A lone tyrosine is the only aromatic residue in a largely helical binding site on the target, a UVR domain-containing protein from Verrucomicrobiota. The binder is a helical minibinder of 91 residues.

Target sequence: MKSSYELAMERMGGDDEPLTKEQKQKISEIESKFKAKIAERKIFLEKSVQDALAKGSMEEAEEARNILAQEVLSLEAKAENEKEKVRNSS

Starting binder: SKRKAKQELADVFVEVADFALELSPSQAKAAFSFLNGVQSLLVKEGPVTEEDLDALRKDIKKKLKGKDLKEAMDLLKKFADARARFQKAAQ

Predicted structure:
Amino acid sequence: MKSSYELAMERMGGDDEPLTKEQKQKISEIESKFKAKIAERKIFLEKSVQDALAKGSMEEAEEARNILAQEVLSLEAKAENEKEKVRNSS
Amino acid sequence: SKRKAKQELADVFVEVADFALELSPSQAKAAFSFLNGVQSLLVKEGPVTEEDLDALRKDIKKKLKGKDLKEAMDLLKKFADARARFQKAAQ
């Protein structure tokens, strides 16, 4: 599933040239790197939410949820920017 | 060019994302609200209006203080300028 940011970047256009094999490989590596980073942060922060709820702290749970939401948006933006630089390198 | 303006806009959005990541955990709600608000303007079809920007400015002023507020406001201006340049280049 594509993020809202990824969809917007595609809609903005300007990158209709075919990608080289090297560019496709680099984009795949970037996708794998950021997917792993996001998965790692989800595991950690979802545990933080569970721990906060277990001790009855709705405020700490909300804080952890906001941190996760913000980090996912930031990592998705960075991933798309790195991919866009690869697309523009030819 | 449209391609260059798109890259510059994306670069500014990463600056916003980095600013959000540098805020403390106690400011997490503010960091998310700001980043999400800027992303909403980035993904908007058509020009970003002063009404759009004023709504985000008011929200940021409620949640950030001092130098964090000043930096967020400076970044929002930088973003708005890059977004306008992209819109012009896409005509």

All structures and effects described here are a model's predictions, plausible but untested by experiment. Each variant is made from the incumbent, the best design so far, and compared with it. Changes are always to the binder.

## Ala17 and Phe32

What do A17E and F32N do, when Ala17 rests against the target's Ser74 and Phe32 covers its Ala69, Gln70 and Leu73?

Predicted affinity is far lower, and the model cannot place the binder reliably. Crowding at position 17 or loss of the ring could be responsible.

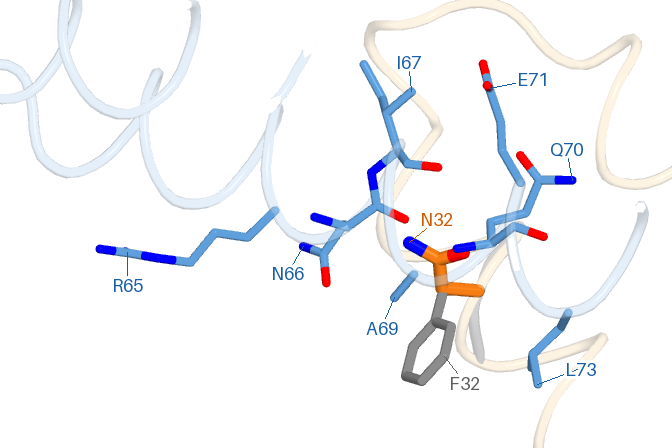
F32N, laid onto the earlier pose near target Ala69, Gln70 and Leu73, with the old side chain gray, the new orange and target residues blue. The close-ups each come from a single predicted structure, whose polar contacts are dashed; the description keeps to bonds found in a majority of the models.

## Phe32

What if F32H alone puts a smaller, more polar ring on that same target patch?

Computed binding holds level, and the incumbent stays. Histidine keeps the target's Ala69 and Gln70 but not Leu73, while binder Lys29 reaches target Asn66. Partial cover by a ring seems sufficient.

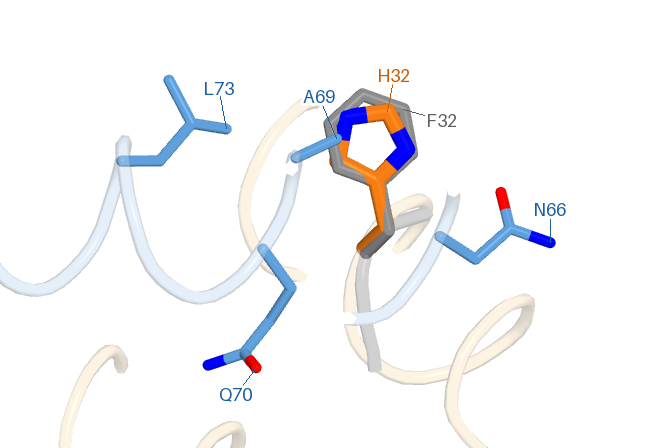
F32H beside target Asn66, Ala69, Gln70 and Leu73.

## Gln87

Does Q87L matter, at a fourth-helix position with no lasting target contact?

Predicted affinity is essentially unchanged, so the change is dropped. Leucine finds no partner on the target either, which probably explains it.

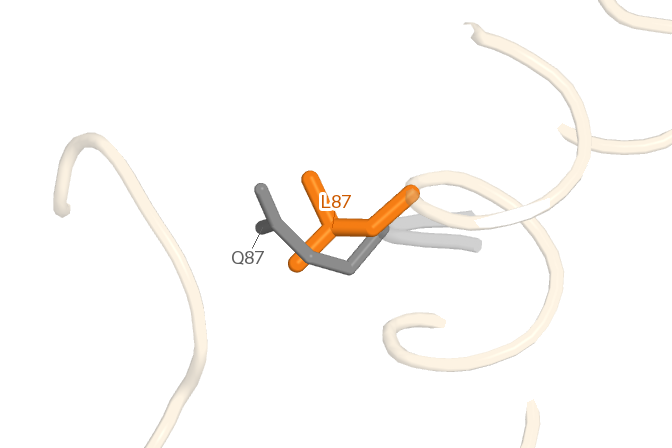
Q87L, with no target residue near enough to draw.

## Ala17 and Leu42

How do A17I and L42S fare, replacing residues that lie against the target's Ser74 and Tyr5, respectively?

They bring a large predicted loss. Isoleucine touches target Ser74 and Lys78, serine lets go of Tyr5, and the binder shifts, losing hydrogen bonds to target Met12 and Asn81. Either added bulk or lost hydrophobic contact could be the cause.

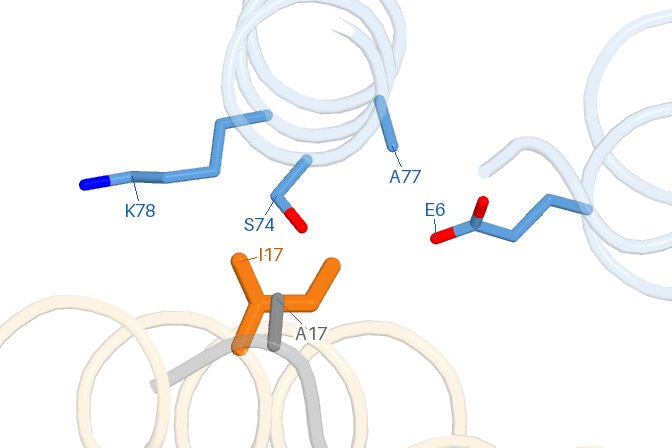
A17I near target Ser74, Ala77 and Lys78.

## Ala31 and Phe86

What comes of A31G and F86Y, where Ala31 grazes the target's Gln70 and Phe86 leans on its Met12?

Computed binding goes up, and this variant becomes the incumbent. Tyr86 keeps the packing and adds a hydrogen bond to the Met12 backbone, while Gly31 still only grazes Gln70. Among other adjustments, binder Lys2 gains a salt bridge to target Asp15. The new hydroxyl is a plausible cause, but neither change is tested alone.

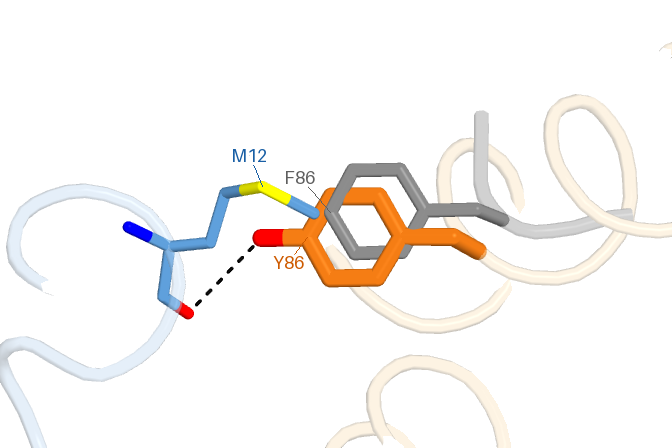
F86Y beside target Met12.

## Asp11 and Ser26

Binder Asp11 hydrogen-bonds to target Asn81, and Ser26, in a binder loop, skims target Glu63. What follows from D11H with S26V?

The variant is much less likely to bind, by the model. Histidine hardly reaches Asn81, valine has no stable contact, and binder Ala20 and Ala28 lose their packing. The missing hydrogen bond may matter most, though valine could contribute.

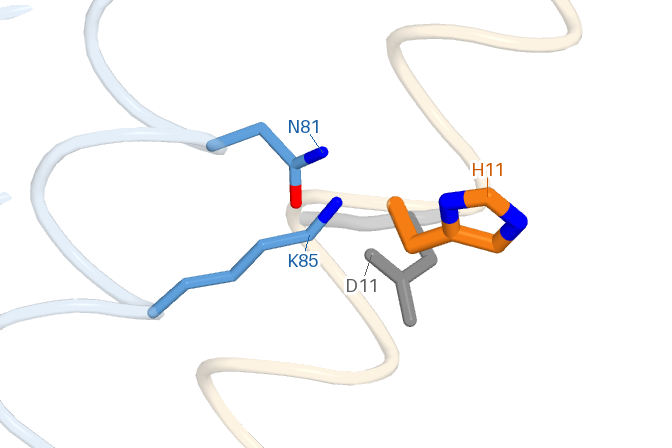
D11H near target Asn81 and Lys85.

## Lys2 and Phe32

What about K2R with F32A, given that Lys2 bonds to the target's Met12 backbone and Asp15, and Phe32 spans its Ala69, Gln70 and Leu73?

Computed binding goes down sharply. Arginine keeps the backbone bond but not the salt bridge, and alanine touches only target Asn66 and Gln70. A methyl group probably cannot replace a ring, although its effect is not separated from the arginine's.

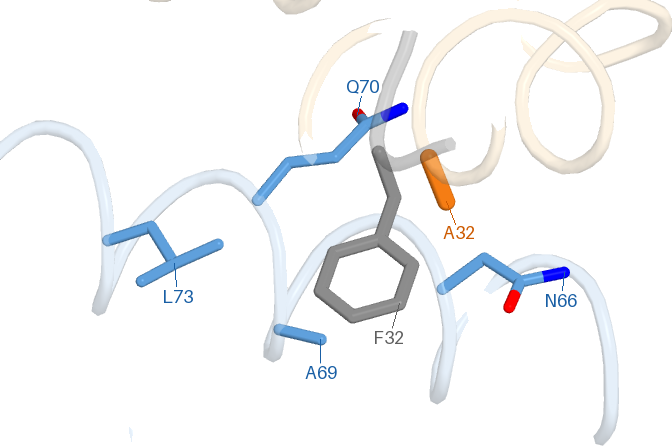
F32A beside target Asn66, Ala69, Gln70 and Leu73.

## Ala17

How does A17M fare by itself, lengthening the side chain that meets target Ser74?

Predicted affinity is much lower, and no dependable binding arrangement emerges. The helices probably sit too close here for a long side chain, which also fits the glutamate and isoleucine variants.

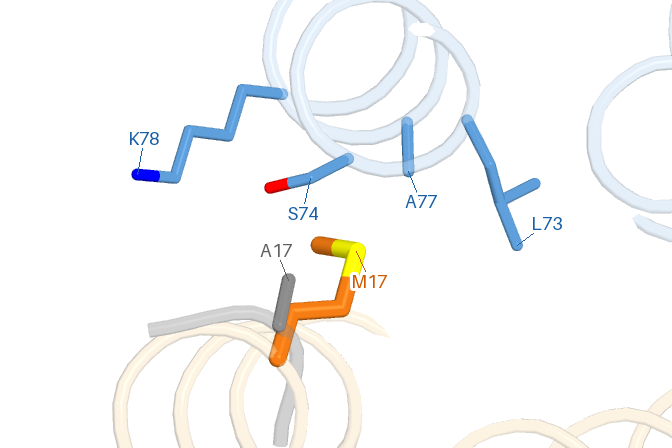
A17M near target Leu73, Ser74, Ala77 and Lys78.

## Gln39

What happens when Q39F replaces a second-helix glutamine lying against target Tyr5?

The predicted loss is large. The ring touches target Ser4, Tyr5 and Leu73, but binder Lys2 loses its bonds to target Met12 and Asp15. Hydrophobic bulk here may disturb the fit elsewhere.

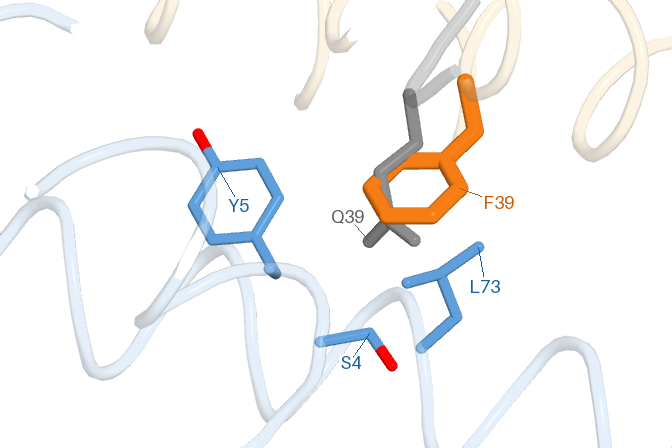
Q39F beside target Ser4, Tyr5 and Leu73.

## Leu35

Binder Leu35 sits against the target's Leu73 and Ser74. What does the shorter, polar side chain of L35T do?

Predicted affinity is higher, and L35T joins A31G and F86Y in the incumbent. Threonine retains Leu73 and hydrogen-bonds to target Gln70, which also trades a backbone bond with binder Ala28 for one with Phe32. Having both a methyl and a hydroxyl likely suits this partly polar patch.

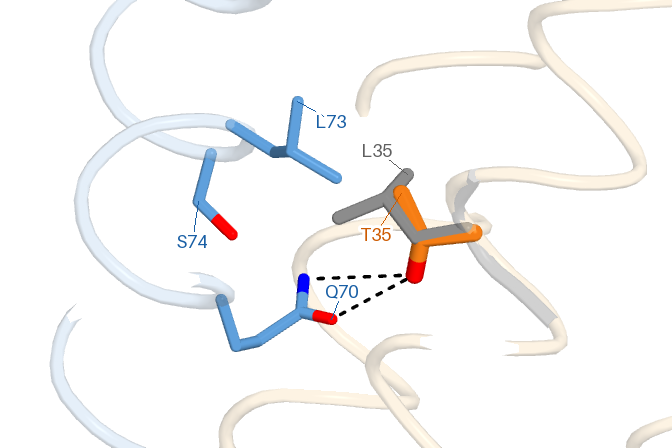
L35T beside target Gln70, Leu73 and Ser74.

## Pro25

Does P25H make a difference, at a loop proline that brushes target Glu63 and Ile67?

The model finds binding about as likely, and the incumbent stands. Histidine makes no lasting contact, and binder Lys29 loses a salt bridge to target Glu62, suggesting that this edge contributes little.

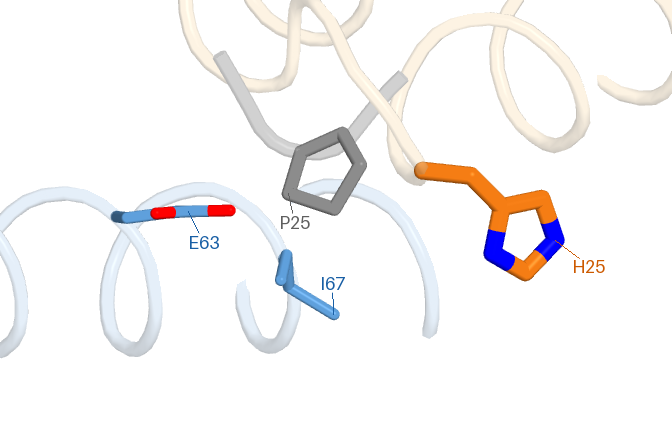
P25H near target Glu63 and Ile67.

## Phe13 and Ala20

Where do F13Y and A20L lead, with Phe13 set against target Tyr5 and Ala77, and Ala20 against target Gln70?

Computed binding drops steeply, leaving the binder's placement uncertain. A buried hydroxyl or an oversized leucine might be responsible, but there are no reliable contacts to decide between them.

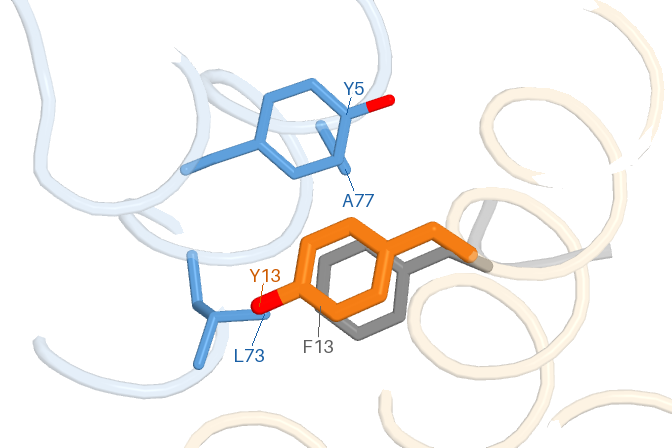
F13Y near target Tyr5, Leu73 and Ala77.

## Asp18

What does D18E do to an aspartate that forms a salt bridge with target Lys78?

There is no clear predicted gain or loss, so aspartate stays. Glutamate lies against Lys78 without the salt bridge, implying that the charge pair is dispensable.

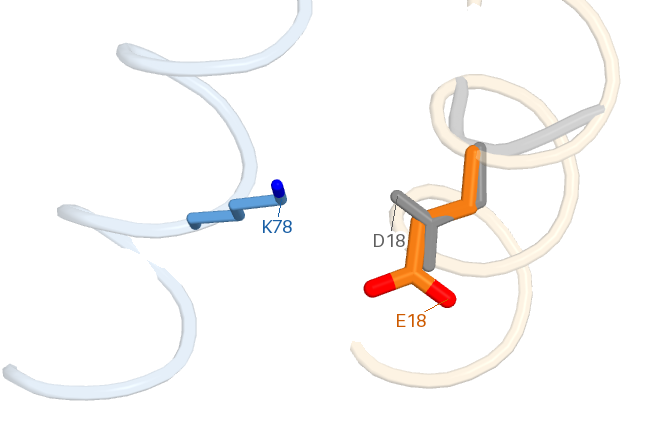
D18E beside target Lys78.

## Arg3

How does R3S fare, shortening an arginine that rests on target Asn88?

Predicted affinity scarcely moves, and the change is not kept. Serine only skims target Glu84 and Asn88, so the arginine's contact appears minor.

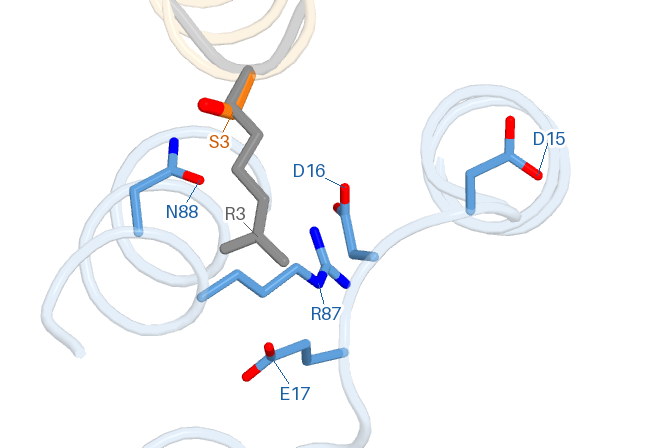
R3S near target Asp15, Arg87 and Asn88.

## Asp18 and Ser26

What if D18N neutralizes the partner of target Lys78, while S26N alters the residue brushing target Glu63?

Computed binding is much the same, leaving the incumbent in place. Binder Asn18 hydrogen-bonds to Lys78, and Asn26 still just brushes Glu63. A neutral polar partner seems adequate for this lysine.

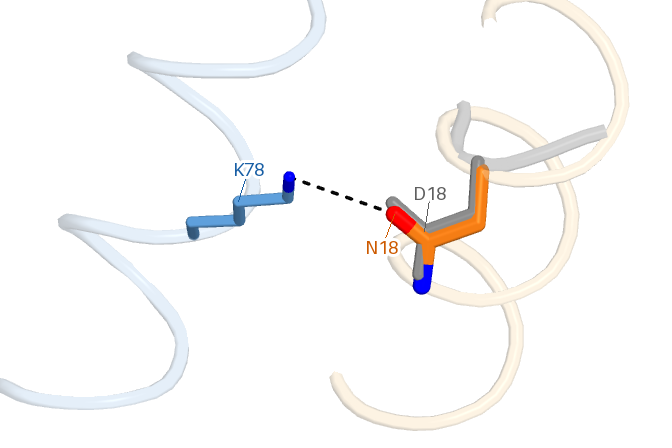
D18N beside target Lys78.

## Gln39 and Leu42

What results from Q39M and L42F, when both old residues touch target Tyr5 and the leucine also meets target Met12?

The variant is less likely to bind, by the model. Methionine adds target Leu73 and phenylalanine adds target Ala8 and Met9, while binder Ala28 leaves target Ile67. As with Q39F, extra hydrophobic contact may come at the expense of fit, though either change could be responsible.

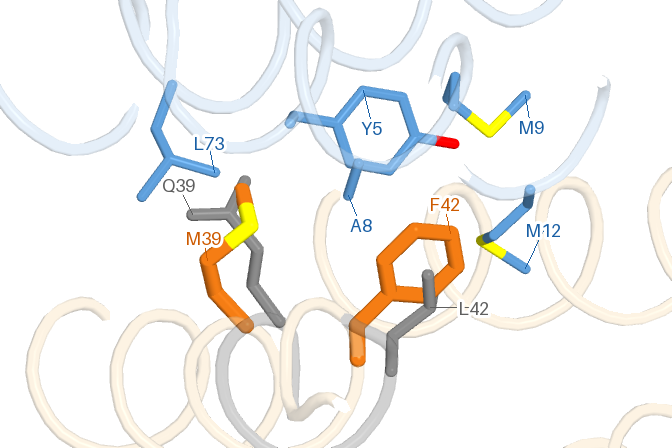
L42F and Q39M among target Tyr5, Ala8, Met9, Met12 and Leu73.

## Gln7

Binder Gln7 hydrogen-bonds to the target's Asn81, Asn88 and Lys85 backbone, and touches its Glu84. What does Q7Y do?

Predicted affinity is far lower. Tyrosine lies against Glu84 and Lys85 but makes none of those bonds, and binder Lys2 loses its bond to target Met12. The ring probably cannot reproduce the geometry of an amide that both donates and accepts hydrogen bonds.

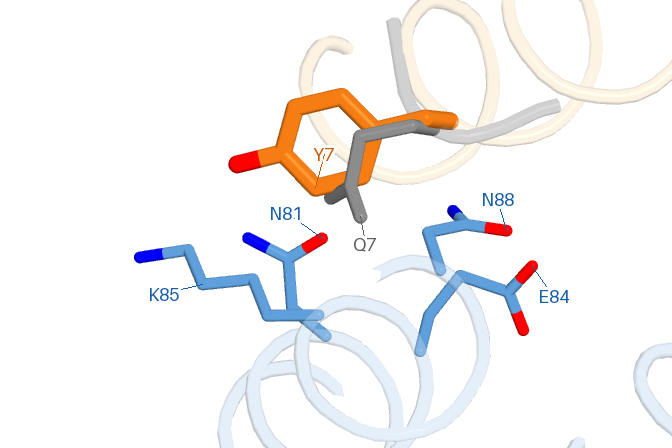
Q7Y beside target Asn81, Glu84, Lys85 and Asn88.

## What the target wants

The best design carries A31G, L35T and F86Y, with a confidently modelled interface and much higher predicted affinity than the start.

Its sequence: SKRKAKQELADVFVEVADFALELSPSQAKAGFSFTNGVQSLLVKEGPVTEEDLDALRKDIKKKLKGKDLKEAMDLLKKFADARARYQKAAQ

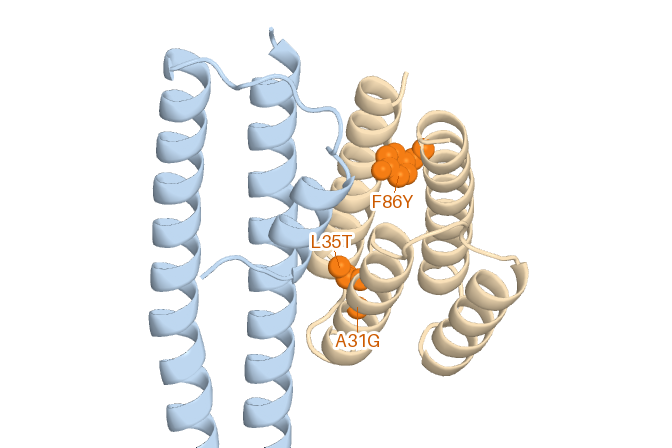
The final complex, with the target pale blue, the binder pale orange and side chains that differ from the start as orange spheres.

On the binder's first helix, the predictions favor Gln7 and probably Asp11 as hydrogen-bonding partners around target Asn81, and a small Ala17 opposite target Ser74. Binder Phe13 and Ala20 seem worth keeping, though they are only changed together.

On the second helix, they favor a ring at position 32 and threonine at 35, facing target Gln70 and Leu73, with binder Gln39 and Leu42 against target Tyr5. Binder Tyr86, which bonds to the target's Met12 backbone, is favored in combination with Gly31.

Binder positions 3, 18, 25 and 87 tolerate the changes tried without predicted benefit. The model argues against bulk at position 17, aromatic replacements for the glutamines at 7 and 39, and adding hydrophobic contact at the cost of existing hydrogen bonds.